# Design review: a nanobody against 3-hexulose-6-phosphate isomerase

The target was 3-hexulose-6-phosphate isomerase.

Target sequence: MGNWEYEQMRTIVIDECKKALEAVEADKVQTYLKMITDAEKVFFIGVGRVLLSLEAIAKRYAHLGIRTVVVGQITEPAITQKDILVVGSGSGETLYPAGIARKAKSIGAKIIHIGSNPNSSLREAADLFVRIPVESRAKREDEIHSLQPMTSLFEQALLLFGDTTAMMMIKDRKIDIDSLWEYHANLE

Starting nanobody, numbered sequentially rather than by an antibody scheme: QVQLQESGGGLVQAGGSLRLSCTYSGQDVKIVILGWFRQAPGKERETVATIPGLSDITQYADAVKGRFTISRDNAKDTVYLEMNSLKPEDTAVYYCASLSWDSNGQWSTNWGQGTQVTVSS

Folding the sequences together gives this model.
Amino acid sequence: MGNWEYEQMRTIVIDECKKALEAVEADKVQTYLKMITDAEKVFFIGVGRVLLSLEAIAKRYAHLGIRTVVVGQITEPAITQKDILVVGSGSGETLYPAGIARKAKSIGAKIIHIGSNPNSSLREAADLFVRIPVESRAKREDEIHSLQPMTSLFEQALLLFGDTTAMMMIKDRKIDIDSLWEYHANLE
Amino acid sequence: QVQLQESGGGLVQAGGSLRLSCTYSGQDVKIVILGWFRQAPGKERETVATIPGLSDITQYADAVKGRFTISRDNAKDTVYLEMNSLKPEDTAVYYCASLSWDSNGQWSTNWGQGTQVTVSS
């Protein structure tokens, strides 16, 4: 009897992620990629499992030669007007990331918000809003509904968005895939 | 807690068709999976077909694939099993079941009382 639960639940997870990524607007992805490519450093901020997805994205982007920084890391350099802050927040109302975004904007950095709520306080600060329109704590009607608990779908879709955009940058930059190992941490 | 009630069972000749219905109810629950299961005399209960609460991506046991169809009508809180080309081997008690969770995060699997399907040769 337990086999049907795993089979259906894995299908639920994968199908929801597919729908979430399909709902991301292609023109926003193109703008995102240009901003990432043009930035001197790319800073990332979020909380909880959103932050874990962003850290995985930061690590993947570092493999491509992008200077990535997780806000609060021991070796964090100063953010400048040449840099970008990527804020992961489904609701766009998470207090700590929102405060850091306002500070980064006052310094002149560009702000990218990846989230689900188009009318949050982060939207006003953001120079780009990349919407992954999935169910959040706010439970908006125009969001993709999820059978998964909490905000799992947003966190999953965010990670997969990161991997998708990494593949696009590898192709766009004509990176030799075998050479990516030169940037990979070798003390793991 | 989800409560389920099956209907539509009966006696049918081989090659015939039946449609099983299952109405379900529950307050403050999210239905994750609905399914039909069956138990023949002397055998263990087995999965027949399943459908998620929010999508139509169905799963079928190999023995019924191509002959049975599961579907759901959320407006009527009902899940169906269309059974075509019935064989004597399909004779069993058929159960409707749900897997759900409530607002407190508590999971439950809930079963109906079953409906008898008998296929004569």

Every structure and binding effect described here was predicted by computation, not measured.

## 1. I33M

Predicted affinity was lower with I33M, in CDR1. Ile33 had rested against Trp4, Gln8 and Met9 on the target's N-terminal helix, and the methionine candidate could not be placed reliably. Both side chains are hydrophobic, so the compact, branched shape of isoleucine probably mattered. The starting design remained the parent sequence.

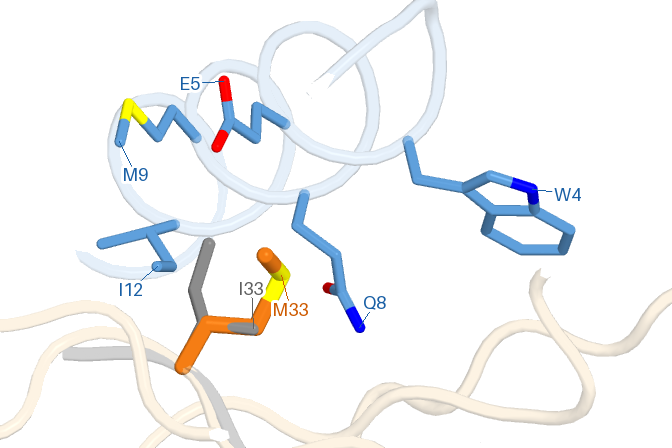
I33M beside target Trp4, Gln8 and Met9, with the old side chain gray, the new one orange and target residues blue. These views use one predicted model apiece and draw its polar contacts as dashes; a bond that most other predictions lack is treated as absent in the text.

## 2. K30L/S55Q

K30L/S55Q reduced predicted binding and was dropped. In CDR1, Lys30 had formed a salt bridge with target Glu135, hydrogen-bonded to the Ser146 backbone and leaned on Leu147. Ser55, in CDR2, had only grazed target Asp15 and Lys19. Leucine can make neither of lysine's polar bonds, a plausible cause, although the mutations were not separated and their contacts were unresolved.

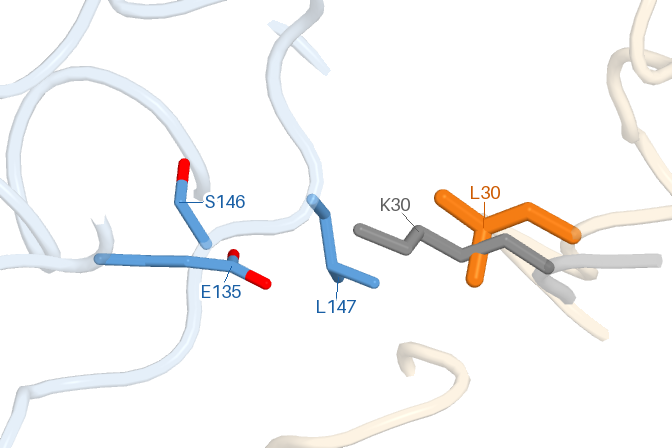
K30L with target Glu135, Ser146 and Leu147.

## 3. I57M

The I57M candidate was less likely to bind, by the model, and was set aside. Ile57, in CDR2, had lain against target Thr11 and Asp15 while its backbone hydrogen-bonded to Gln8. No dependable structure emerged for methionine, whose more flexible side chain may have held this segment less firmly against the helix.

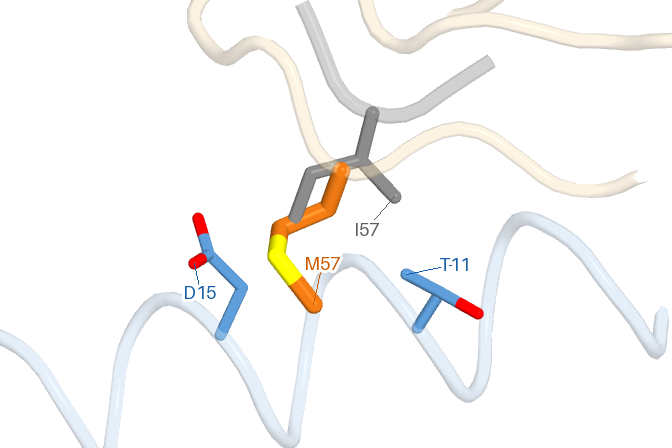
I57M with target Thr11 and Asp15.

## 4. Q59H

With Q59H, also in CDR2, predicted affinity decreased. Gln59 had sat against target Gln8, and the model left the histidine's contacts uncertain. A rigid ring may have suited this polar stretch of helix less well than a flexible amide. Glutamine was retained.

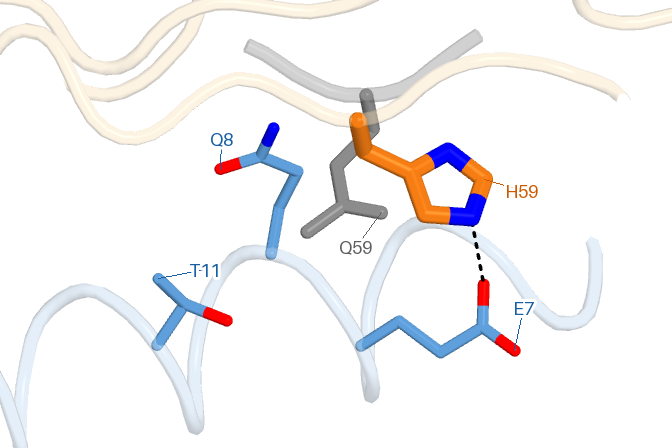
Q59H near target Glu7, Gln8 and Thr11.

## 5. T109N

T109N, in CDR3, gave lower predicted affinity, leaving the parent sequence as it was. Thr109 had made only marginal contact with target Glu5, and the candidate had no well-defined binding mode. So slight a contact did not explain the loss.

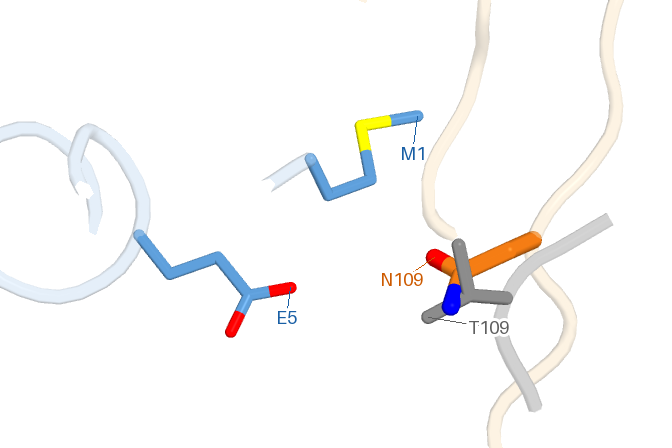
T109N near target Met1 and Glu5.

## 6. S108Y

S108Y improved predicted binding, and this candidate became the parent sequence. Neither serine nor tyrosine at this CDR3 position touched the target consistently. Elsewhere in the loop, however, binder Trp101 gained a hydrogen bond to the backbone of target Leu147. The larger side chain may have acted indirectly, by favoring a loop shape that positioned Trp101.

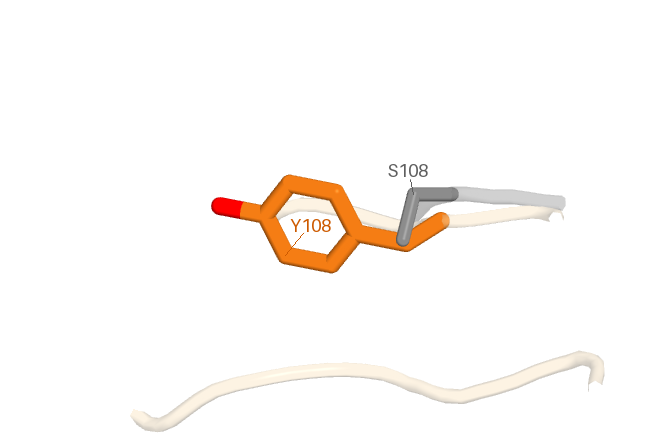
S108Y, with no target residue close enough to be drawn.

## 7. L54Y

Predicted affinity decreased sharply with L54Y, which was rejected. Leu54, in CDR2, had nestled against His145 and Leu147 in a target loop. The model could not settle on a complex for the candidate, perhaps because a site suited to leucine could not accommodate a longer aromatic side chain with a polar tip.

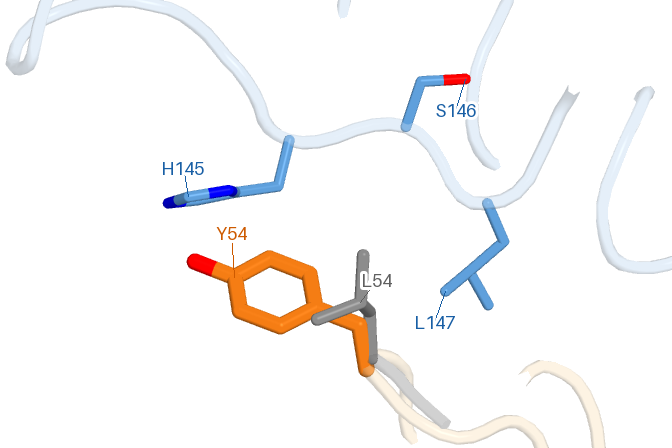
L54Y with target His145, Ser146 and Leu147.

## 8. P52E/L54G

The CDR2 pair P52E/L54G made the nanobody much less likely to bind, by the model, and was discarded. Pro52 had contacted target Gln8 and Ile12 on the helix, while Leu54 met His145 and Leu147 on the target loop. Glycine removed one nonpolar side chain, and glutamate replaced a rigid ring with a flexible, charged group. Either could have been responsible, and no trustworthy structure distinguished them.

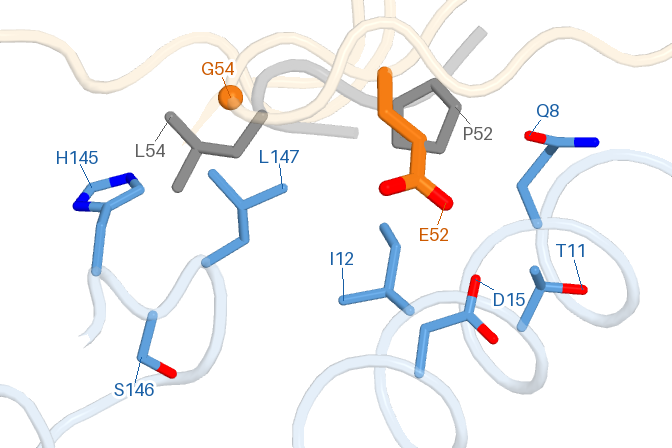
P52E/L54G with target residues including Gln8, Ile12, His145 and Leu147.

## 9. W101S/Y108K

For W101S/Y108K, both in CDR3, predicted binding was greatly reduced, and the parent sequence stood. Trp101 had hydrogen-bonded to the target's Leu147 backbone and rested on Pro149, and serine was probably too short to do both. Tyr108 had no lasting target contact, but replacing it may have undone its indirect benefit. The candidate's own contacts could not be assigned.

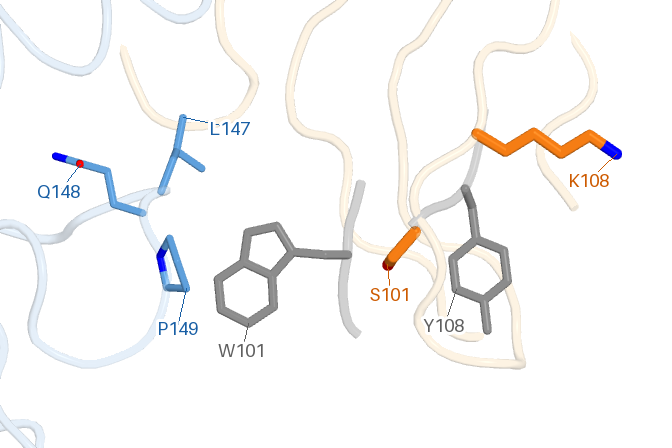
W101S/Y108K with target Leu147, Gln148 and Pro149.

## 10. I31S/I33R

Predicted affinity was far lower for I31S/I33R, in CDR1, and neither mutation was kept. Ile31 had merely brushed target Leu147, whereas Ile33 had engaged Trp4, Gln8 and Met9 on the target helix. A long, charged arginine on that largely nonpolar patch was the likelier problem, given that even methionine had fared poorly. The candidate's placement was uncertain, and a cost from Ser31 could not be excluded.

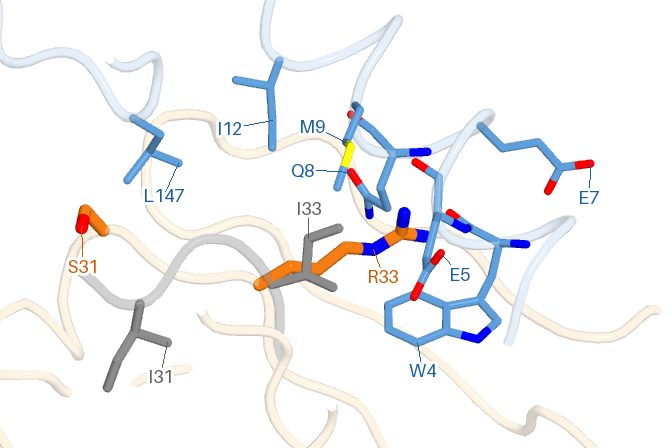
I31S/I33R laid onto the earlier design's pose, near target Trp4, Gln8, Met9 and Leu147.

## 11. S55G/G105D

S55G/G105D brought a large decrease in predicted affinity and was not carried forward. Ser55 had only skimmed target Asp15 and Lys19, and Gly105, in CDR3, had no persistent partner on the target. These contacts did not account for the result, and the candidate yielded no reliable complex. Altered loop flexibility or the added negative charge may have contributed.

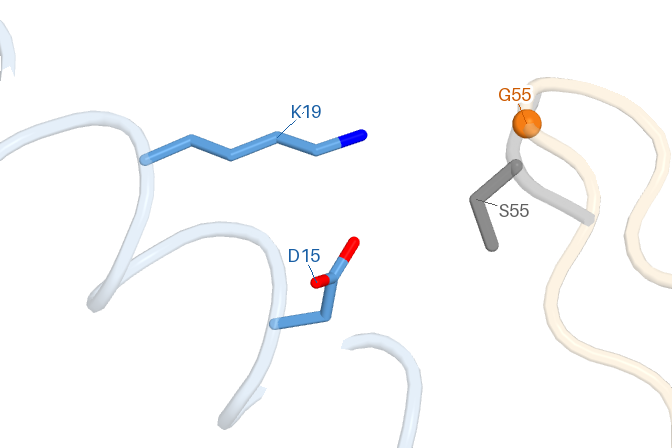
S55G near target Asp15 and Lys19.

## 12. S55Q/W101Y

Predicted affinity was higher with S55Q/W101Y, and both mutations entered the parent sequence. Gln55 formed a hydrogen bond to target Glu16, which serine had not made. Tyr101 preserved both of tryptophan's interactions, the hydrogen bond to the target's Leu147 backbone and the contact with Pro149. Neither mutation could be credited alone, but the result suggested that K30L had been the liability in candidate 2.

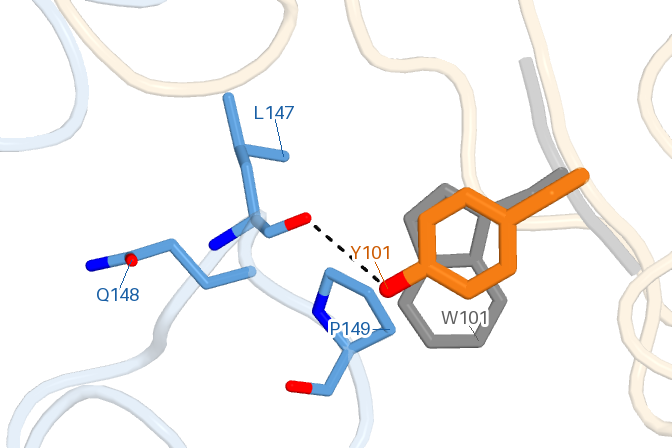
W101Y with target Leu147, Gln148 and Pro149.

## 13. Y101F

Y101F strongly reduced predicted binding, so tyrosine stayed. Phenylalanine retains a ring that could cover target Pro149 but lacks the hydroxyl to bond with the Leu147 backbone, and the model no longer found a convincing arrangement. Since tryptophan and tyrosine had both made that bond, the position appeared to need an aromatic side chain carrying a hydrogen-bond donor.

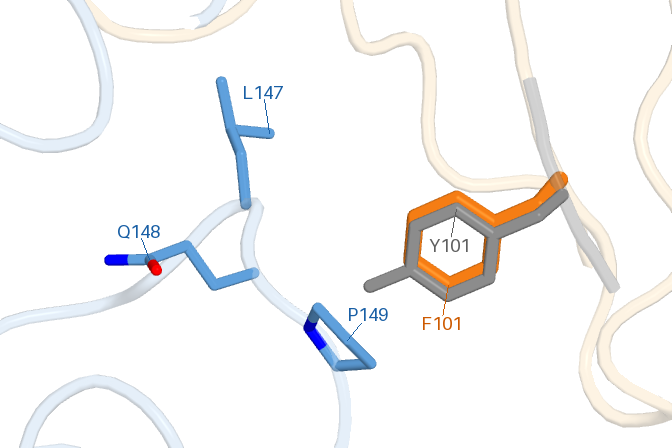
Y101F with target Leu147, Gln148 and Pro149.

## 14. T58A/G105L

The T58A/G105L candidate was more likely to bind, by the model, and became the parent sequence. In CDR2, position 58 stayed at the fringe of target Gln8 with either residue. Leu105 made light contact with target Pro149 and Met150, where glycine had made no steady contact, and binder Gln55 also came to lie against target Asp15. Extra nonpolar contact from leucine was a reasonable explanation, though its effect was not isolated from that of Ala58.

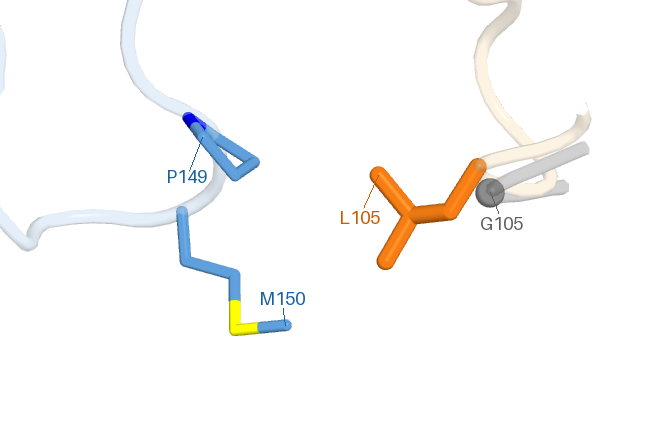
G105L near target Pro149 and Met150.

## 15. Q55G

With Q55G, predicted affinity increased, and the mutation was kept. Glycine gave up glutamine's contact with target Asp15 and its hydrogen bond to Glu16, leaving only a faint touch on Lys19. Binder Leu99 gained contact with target Trp4, while binder Pro52 lost target Gln8 and binder Tyr101 lost a hydrogen bond to the target's Gln148 backbone.

These changes did not readily explain the gain; glycine may have allowed a more relaxed CDR2 turn. The result also cast suspicion on Asp105 in candidate 11, although the parent sequence had changed since then.

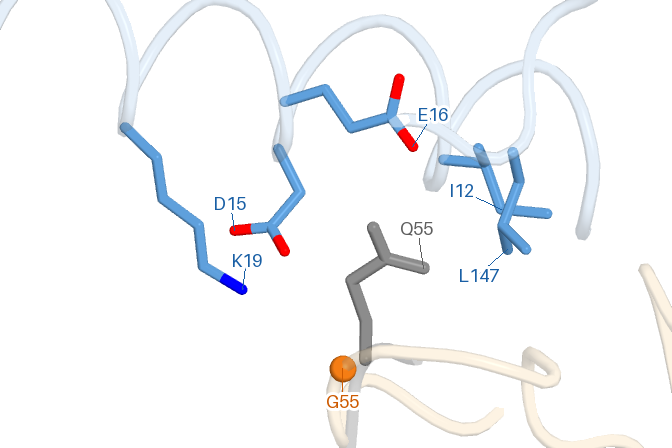
Q55G near target Asp15, Glu16 and Lys19.

## The final design and what the target favors

Candidate 15 was the best overall, carrying S55G/T58A/W101Y/G105L/S108Y relative to the start. Its predicted binding was greatly improved over the starting design, and its interface was modelled with confidence.

Final sequence: QVQLQESGGGLVQAGGSLRLSCTYSGQDVKIVILGWFRQAPGKERETVATIPGLGDIAQYADAVKGRFTISRDNAKDTVYLEMNSLKPEDTAVYYCASLSYDSNLQWYTNWGQGTQVTVSS

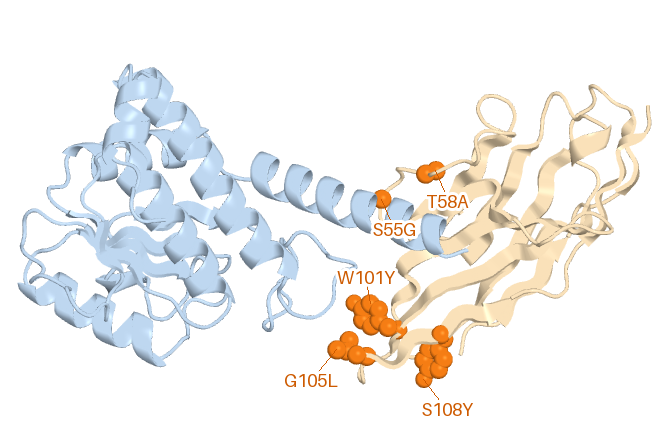
The final complex, with the target pale blue, the binder pale orange and side chains that differ from the start as orange spheres.

The predictions favored a binder that held both the target's N-terminal helix and its loop from His145 to Pro149. On the helix, target Trp4 was surrounded by binder Ile33, Phe37, Thr47, Thr50 and Leu99, and target Gln8 hydrogen-bonded with binder Thr50 and the Ile57 backbone. Binder Pro52 covered target Ile12, and binder Gln59 bonded to target Thr11. Among the residues compared, branched isoleucine was preferred at 33 and 57, and glutamine at 59.

Against the target loop, the model favored leucine at binder position 54 and an aromatic hydrogen-bond donor at 101. Binder Lys30 kept its bond to the target's Ser146 backbone, although its salt bridge was absent from the final interface. At the binder's periphery, Gly55 and Tyr108 helped despite little or no direct contact, and Leu105 was favored together with Ala58.

The predictions argued against methionine at 33 or 57, histidine at 59, asparagine at 109 and, most strongly among single mutations, tyrosine at 54 and phenylalanine at 101. New charges at 33, 52, 105 or 108 also accompanied much lower predicted affinity, although each was tried only alongside another mutation.